# Nanobody substitutions against a STAS domain-containing protein

Target, a STAS domain-containing protein: MKSDGRTHCEETYAPAISGHIDRGPEGASVYRQATRYDGTARLQASGEFDVDSVECLRRALADAHRDGATRIRLDLASVTFGDSSFLHVLVRAHSAFGTLVLARPLPAHLRRLFDLTGTTKMFHFEA

Starting nanobody, numbered sequentially along the chain: DVQLVESGGGLVQPGGSLRLSCAASESIFRFAIMAWYRQGPGEQRELVAVILDLGFTNYADSVKGRFTISRDNAKNMVYLLMSNLRPEDTAVYYCNRLLRGPWGQGTQVTVSS

Computed backbone of the complex, before any changes:
């Protein structure tokens, strides 16, 4: 008997070896790899993040921290839009955890967003 | 489209003050990063000030200390208080979501003796 599948995070093939996906409405998603032995959790966000979809990002970040990550590497290369709620989640994760590092390269439109809002200097970027 | 209406512009002497207003529909305004832009004669549109829904603000260097952006989320309004105005502040001023169109008609500010 096949379950409905919506309630478990099982991937069909490799790289399903350790990944979790938090999904939001309208195609927003965050893929989280298992925390590496050096304490790094690797997260990749995709799609548009607004008040209706941003919870999946907040949850993925919170879960990585709760699972003991000492460094959370967030890749935003596939993010196509972020509003105030998107920025709020990132700023809160930075303040609350202190472990958030944004991957390079940052898409140009997000770099411009961070620069224009004055939030660039708040975040830690991957060397 | 016509879901953004700027007002409050006018002719003012150097050193004077003006308060611009922007009325936006809820669909544009809710949780949006709102901004004021300006475009002087023959110039490209430039960002002047930004405000997040929780009140965090950022300003262009050319207006820091002279301009104050604010918002009233209950009324879907954004304001720009301009003080110590200079002739180089002469421009059409536009309100919008940050990095998004469409644009309203703007409101003209002219600083001249």
């Amino acid at each position: 008997m096949k379950s409905d599948g919506r309630t478990h995070c099982e991937e069909t093939y490799a790289p399903a070896i350790s990944g979790h996906i938090d999904r939001g409405p309208e195609g927003a998603s965050v893929y989280r790899q298992a925390t590496r032995y050096d304490g790094t959790a690797r997260l990749q966000a995709s799609g548009e993040f607004d008040v209706d979809s941003v919870e999946c990002l907040r949850r993925a970040l919170a879960d990585a921290h709760r699972d003991g990550a000492t460094r959370i590497r967030l890749d935003l290369a596939s993010v196509t839009f972020g509003d105030s709620s998107f920025l709020h989640v990132l700023v809160r994760a930075h303040s609350a955890f202190g472990t958030l590092v944004l991957a390079r390269p940052l898409p140009a439109h997000l770099r411009r967003l961070f620069d224009l809002t004055g939030t660039t200097k708040m975040f830690h970027f991957e060397a | 489209d016509v879901q953004l209406v700027e007002s409050g512009g006018g002719l003012v002497q150097p050193g004077g003050s003006l308060r611009l207003s922007c009325a936006a529909s809820e669909s544009i305004f809710r949780f949006a990063i709102m901004a004021w832009y300006r475009q002087g004669p023959g110039e490209q549109r430039e960002l002047v000030a930004v405000i997040l829904d929780l009140g965090f603000t950022n300003y262009a260097d050319s207006v820091k200390g002279r301009f104050t952006i604010s918002r009233d989320n209950a009324k879907n309004m954004v304001y720009l208080l301009m003080s110590n105005l200079r002739p180089e502040d002469t421009a059409v001023y536009y309100c919008n979501r940050l990095l998004r169109g469409p644009w309203g008609q703007g409101t003209q500010v002219t600083v001249s003796s």

All structures and binding effects described here are predicted by computation, not measured in a laboratory.

## 1. Positions 54, 56 and 100

The first variant changes the nanobody's leucine 54 to phenylalanine, phenylalanine 56 to methionine and arginine 100 to alanine. In the starting design, Leu54 and Phe56 of CDR2 touch the target's His88 and Gly118/Met122 respectively, while Arg100 of CDR3 meets target Phe81.

The combination is predicted to strengthen binding and becomes the parent. Phe54 reaches Val91 as well as His88, Met56 keeps only Met122, and Ala100 makes no stable contact. The broader ring at 54 may cover more helix surface, though no substitution is tested alone.

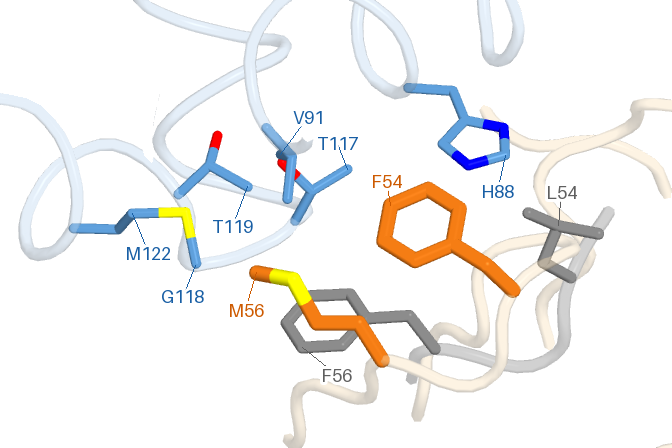
Phenylalanine 56 to methionine and leucine 54 to phenylalanine near target His88, Val91 and Met122, with old side chains gray, new ones orange and target residues blue. Each close-up shows one of several predicted models, with close polar atoms joined by dashes; only those that persist from model to model count as bonds in the text.

## 2. Positions 30, 31 and 56

This variant takes arginine 30 to serine, phenylalanine 31 to tyrosine and methionine 56 to serine. Arg30 has no lasting target contact, Phe31 of CDR1 rests on target Val51, and Met56 on target Met122.

Predicted binding is weaker, so the parent stays. Tyr31 keeps Val51, and both it and binder Ile33 gain backbone hydrogen bonds with target Ser84, but neither serine engages the target. Losing the nonpolar contact at 56 may outweigh those bonds.

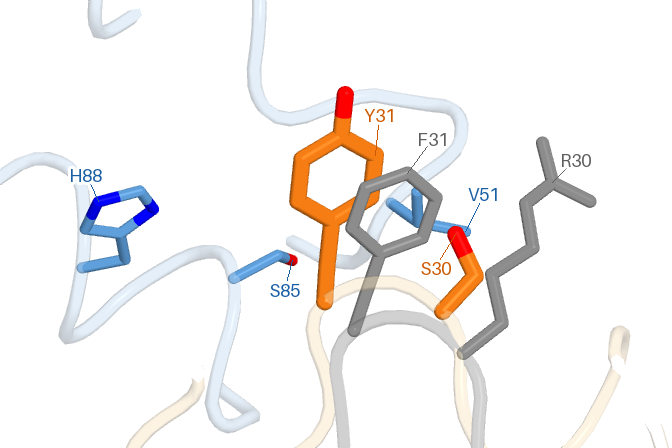
Phenylalanine 31 to tyrosine and arginine 30 to serine, with target Val51, Ser85 and His88.

## 3. Positions 52 and 56

Next come leucine 52 to threonine and methionine 56 to leucine. Leu52, in CDR2, lies against target Leu87 and Thr117, and Met56 against Met122.

The pair comes out ahead in the prediction and is carried forward as the new parent. Thr52 only grazes Ser84 and Leu87, while Leu56 settles against Thr119. These contacts do not readily explain the gain.

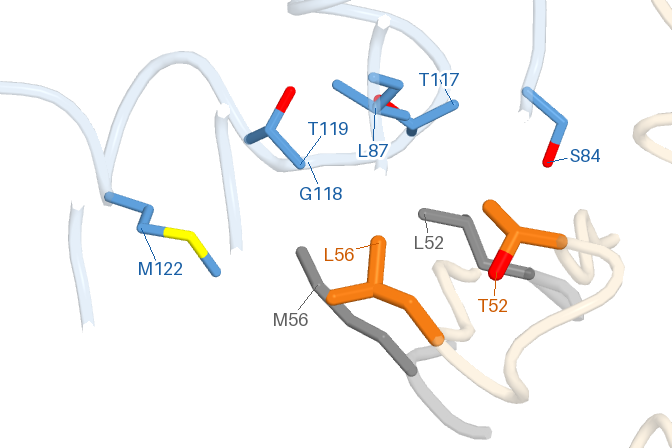
Methionine 56 to leucine and leucine 52 to threonine, with target Ser84, Leu87, Thr119 and Met122.

## 4. Positions 53, 58 and 98

The substitutions are aspartate 53 to threonine, asparagine 58 to glycine and leucine 98 to arginine. Asp53 hydrogen-bonds to target Ser84. Asn58 bonds to the backbone of target Leu116 and touches Thr117 and Gly118, while Leu98 of CDR3 contacts Leu116.

This is expected to hurt badly, and the parent is kept. No reliable binding arrangement emerges. Glycine cannot supply asparagine's side-chain bond, and arginine brings charge to a nonpolar contact, so there are several plausible causes.

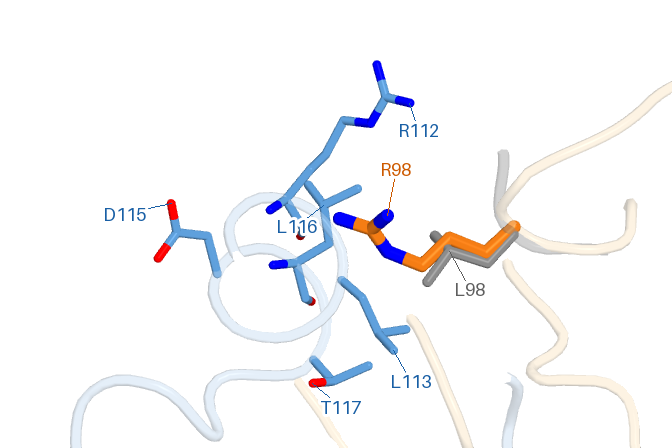
Leucine 98 to arginine, overlaid on the parent's pose near target Arg112, Leu113 and Leu116.

## 5. Positions 53 and 56

Here aspartate 53 goes to isoleucine and leucine 56 to tryptophan, replacing the partners of target Ser84 and Thr119.

The variant falls far behind the parent in the prediction, and its placement is uncertain. Isoleucine's side chain cannot hydrogen-bond, and tryptophan may be too bulky beside Thr119.

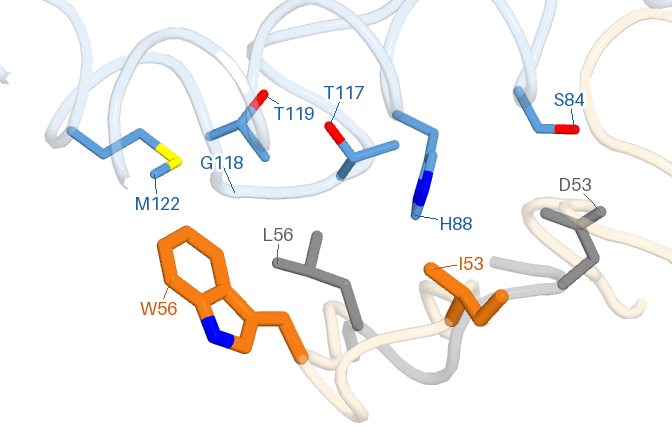
Leucine 56 to tryptophan and aspartate 53 to isoleucine, with target Ser84, His88 and Thr119.

## 6. Positions 52, 54 and 56

Within CDR2, this variant changes threonine 52 to phenylalanine, phenylalanine 54 to asparagine and leucine 56 to glutamine. Thr52 brushes target Ser84 and Leu87, Phe54 covers Leu87, His88 and Val91, and Leu56 meets Thr119.

Predicted binding is much weaker, with no dependable pose, and the parent stands. Two hydrophobic contacts turn polar, and a ring at 52 is unlikely to replace them from a different position.

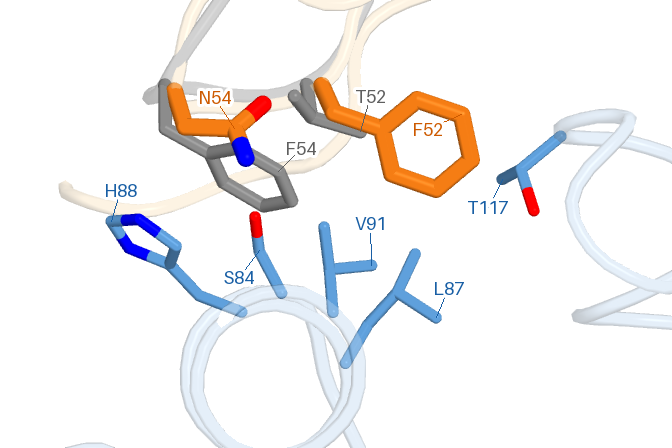
Phenylalanine 54 to asparagine and threonine 52 to phenylalanine, overlaid on the parent's pose near target Leu87, His88 and Val91.

## 7. Positions 31, 33 and 54

Phenylalanine 31 to leucine is combined with isoleucine 33 to phenylalanine and phenylalanine 54 to alanine. On the target, Phe31 touches Val51, Ile33 of CDR1 touches Ser84 and Thr117, and Phe54 spans Leu87, His88 and Val91.

Together they are predicted to weaken binding sharply and are dropped. The complex is too uncertain to read, but alanine probably leaves the helix patch uncovered, and Phe33 may crowd its site.

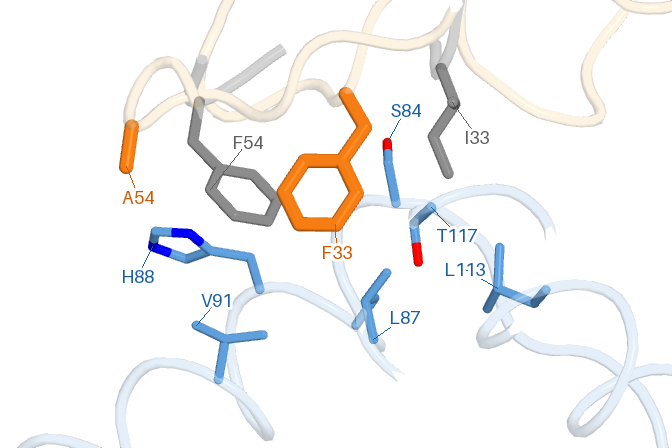
Isoleucine 33 to phenylalanine and phenylalanine 54 to alanine, with target Ser84, Leu87, Val91 and Thr117.

## 8. Positions 56 and 99

This variant has leucine 56 to lysine and leucine 99 to glutamine. In the parent, Leu56 contacts target Thr119, and Leu99 of CDR3 lies against target Arg112 and Leu116.

The parent stays well ahead in the prediction. Lys56 just reaches Ser95, Gln99 skims Thr117, and binder Phe54 loses Val91. The changed partners suggest that the nanobody shifts when both leucines become polar.

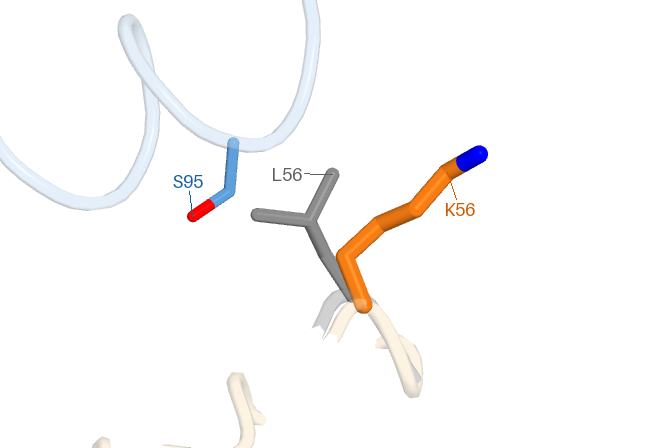
Leucine 56 to lysine near target Ser95, with the parent overlaid on the variant's pose.

## 9. Positions 33 and 99

Now isoleucine 33 goes to serine and leucine 99 to aspartate. Ile33 sits against target Ser84 and Thr117, and Leu99 against Arg112 and Leu116.

These substitutions are expected to hurt considerably and are not kept. Asp99 forms a salt bridge with Arg112 but gives up Leu116, and Ser33 hardly reaches Ser84 and Thr117. An exposed charge pair apparently cannot repay the lost packing.

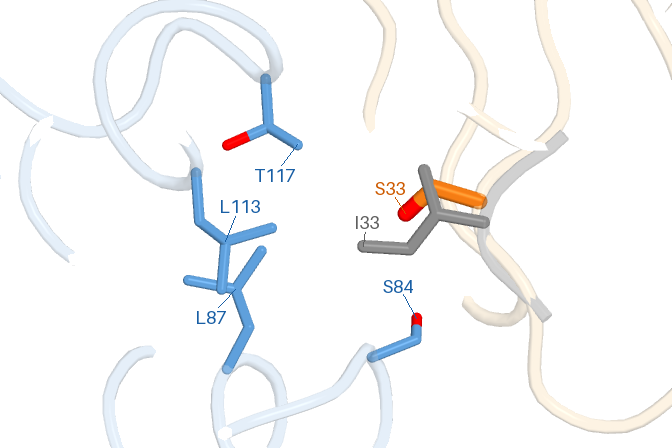
Isoleucine 33 to serine, with target Ser84, Leu87, Leu113 and Thr117.

## 10. Positions 33, 56 and 99

Isoleucine 33 to serine returns, with leucine 56 to threonine and leucine 99 to phenylalanine. The old residues contact target Ser84/Thr117, Thr119 and Arg112/Leu116, respectively.

Binding is predicted to be far weaker than the parent's, and no trustworthy pose appears. Two side chains shrink and become polar, likely thinning the interface, so the ring at 99 cannot be judged separately.

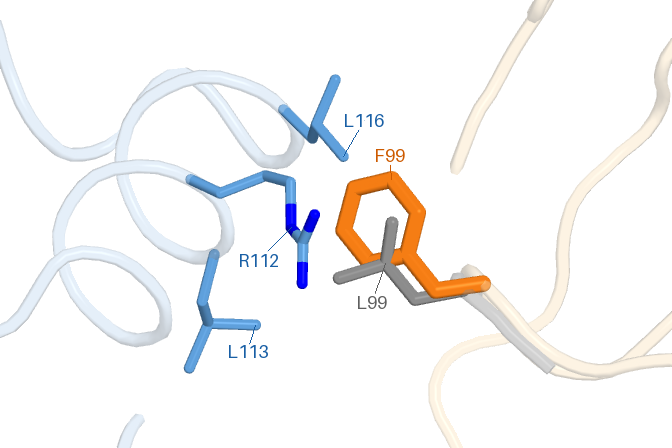
Leucine 99 to phenylalanine, overlaid on the parent's pose near target Arg112, Leu113 and Leu116.

## 11. Positions 50, 54 and 99

The changes are valine 50 to proline, phenylalanine 54 to tyrosine and leucine 99 to threonine. Val50 of CDR2 touches target Thr117, Phe54 covers Leu87, His88 and Val91, and Leu99 meets Arg112 and Leu116.

The variant trails far behind in the prediction and is set aside. Tyr54 touches His88 and hydrogen-bonds to its backbone, but loses Leu87 and Val91. Pro50 makes only glancing contact with Leu116 and Thr117, and Thr99 makes none that lasts. Elsewhere, binder Ile33 loses Thr117 and binder Lys64 nears the like-charged target Lys121. Again, a new polar bond seems poor compensation for lost packing.

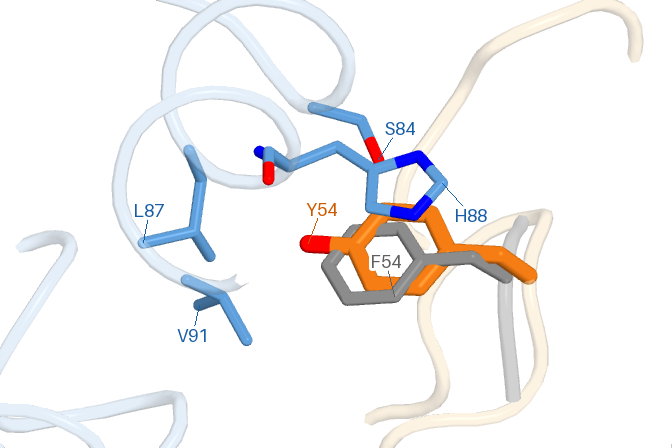
Phenylalanine 54 to tyrosine, with target Ser84, Leu87, His88 and Val91.

## 12. Positions 33 and 54

This variant pairs isoleucine 33 to histidine with phenylalanine 54 to threonine. Ile33 contacts target Ser84 and Thr117, and Phe54 the patch around target Val91.

A large loss of binding is predicted, leaving the parent in place. The docking is unreliable, perhaps because both replacements are more polar and threonine is too short to span the patch.

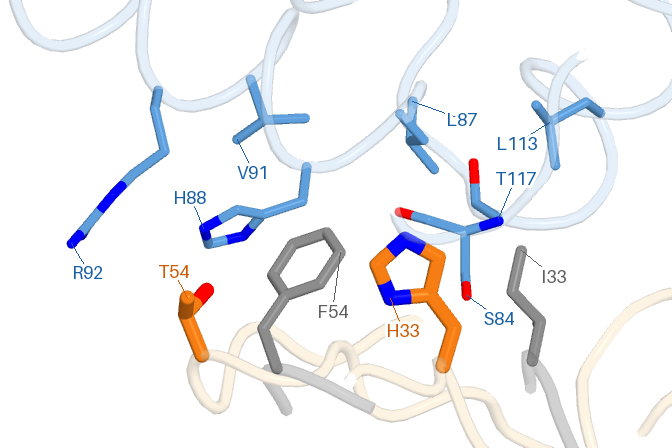
Isoleucine 33 to histidine and phenylalanine 54 to threonine, with target Ser84, His88, Val91 and Thr117.

## 13. Positions 30 and 53

Here the substitutions are arginine 30 to serine and aspartate 53 to serine. Arg30 has no regular target partner, whereas Asp53 bonds to target Ser84.

The pair is predicted to weaken binding greatly and is discarded. No clear pose results. Since variant 2 held a pose with Ser30, the loss of Asp53 is the likelier cause, though it is not isolated.

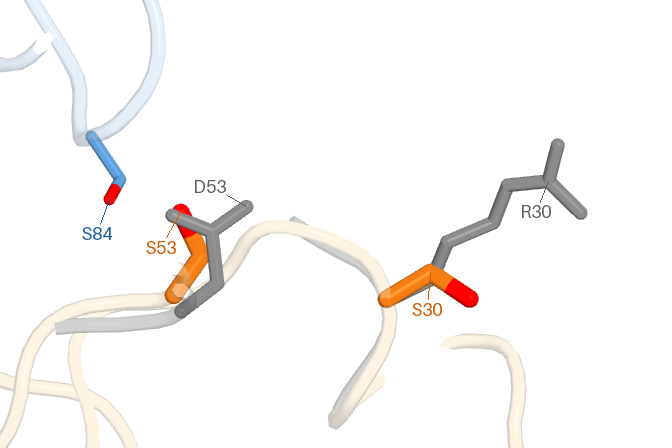
Aspartate 53 to serine and arginine 30 to serine, overlaid on the parent's pose with target Ser84.

## 14. Positions 53, 54 and 58

Aspartate 53 to isoleucine joins phenylalanine 54 to leucine and asparagine 58 to valine. Asp53 and Asn58 hydrogen-bond to target Ser84 and the Leu116 backbone, while Phe54 covers Leu87, His88 and Val91.

Predicted binding drops steeply, so the parent remains. The nanobody finds no settled position. Leu54 was compatible with the starting complex, which casts more suspicion on removing the two polar side chains.

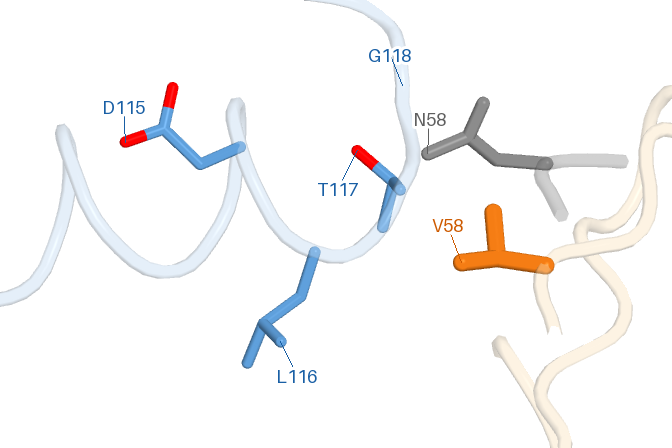
Asparagine 58 to valine, with target Asp115, Leu116, Thr117 and Gly118.

## 15. Positions 56 and 99

This variant takes leucine 56 to serine and leucine 99 to phenylalanine, altering the contacts with target Thr119 and Arg112/Leu116.

It comes out far behind the parent in the prediction, without a credible pose. Ser56 made no stable contact in variant 2 and may be too small here too, while a rigid ring at 99 may fit poorly.

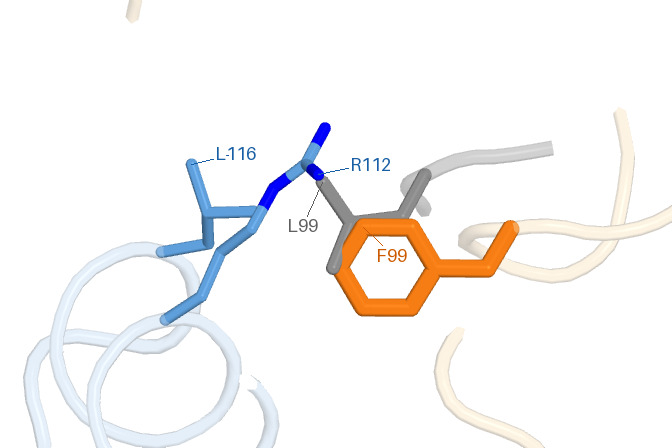
Leucine 99 to phenylalanine, with target Arg112 and Leu116.

## 16. Positions 33, 54 and 99

The set is isoleucine 33 to threonine, phenylalanine 54 to glutamate and leucine 99 to tryptophan. The old residues touch target Ser84/Thr117, Leu87/His88/Val91 and Arg112/Leu116, respectively.

The substitutions are expected to hurt severely, and none is retained. The binding mode is unresolved. Burying glutamate against leucine and valine would be costly, and tryptophan may overfill its site.

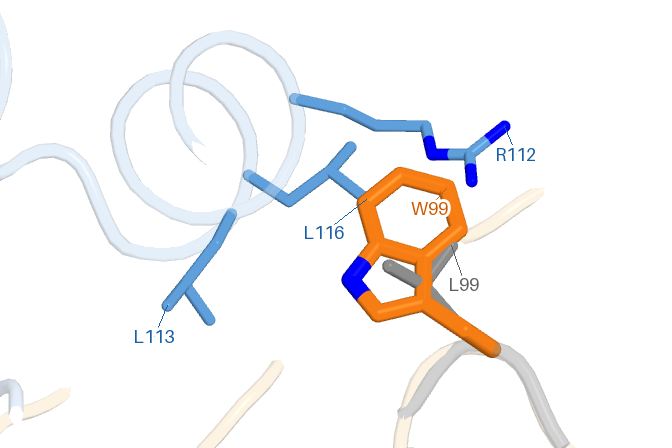
Leucine 99 to tryptophan, overlaid on the parent's pose near target Arg112, Leu113 and Leu116.

## 17. Positions 31 and 99

This variant changes phenylalanine 31 to asparagine and leucine 99 to methionine. Phe31 rests on target Val51, and Leu99 on Arg112 and Leu116.

Predicted binding is stronger, and both substitutions are kept. Met99 preserves both contacts, while Asn31 only brushes Val51 and Ser84. Flexible, nonpolar methionine may fit better along arginine's hydrocarbon stem, but the contacts do not show which change helps.

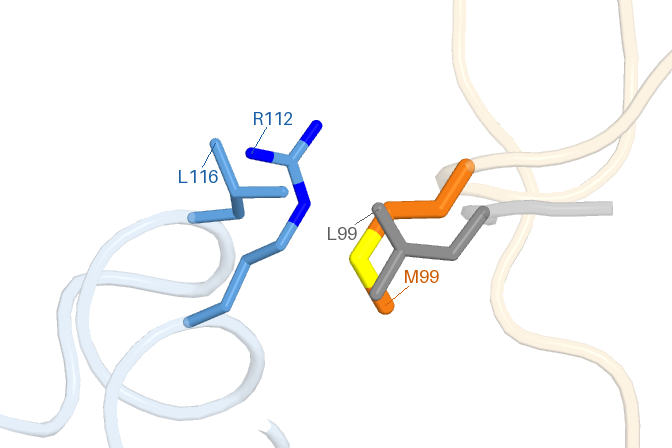
Leucine 99 to methionine, with target Arg112 and Leu116.

## What the predictions favor

Variant 17 is the best design overall, with a confidently modelled interface and much stronger predicted binding than the start. It carries Asn31, Thr52, Phe54, Leu56, Met99 and Ala100.

Final nanobody: DVQLVESGGGLVQPGGSLRLSCAASESIFRNAIMAWYRQGPGEQRELVAVITDFGLTNYADSVKGRFTISRDNAKNMVYLLMSNLRPEDTAVYYCNRLMAGPWGQGTQVTVSS

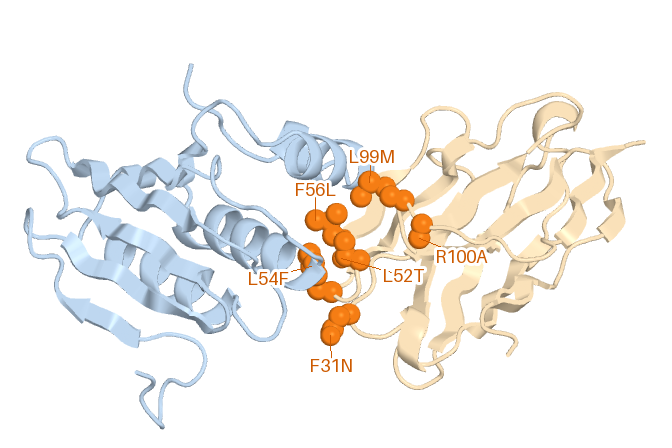
The final complex, with the target pale blue, the binder pale orange and side chains that differ from the start as orange spheres.

The predictions favor hydrophobic coverage of two helical patches. On one, binder Phe54 spans target Leu87, His88 and Val91. On the other, binder Leu47, Leu98 and Met99 gather around target Leu116, with Met99 also reaching Arg112. Medium-sized aliphatic residues fill the space between: Ile33 and Val50 touch target Thr117, and Leu56 touches Val91, Thr117 and Thr119.

Two polar contacts appear worth keeping, from binder Asp53 to target Ser84 and from binder Asn58 to the target's Leu116 backbone. Binder positions 31, 52 and 100 can accept smaller residues.

Because every variant combines substitutions, individual preferences remain inferences. The predictions argue against small, polar or charged residues at binder positions 33, 54, 56 and 99, aromatic rings at 33 or 99, tryptophan at 56, and trading nonpolar packing for a new hydrogen bond or salt bridge.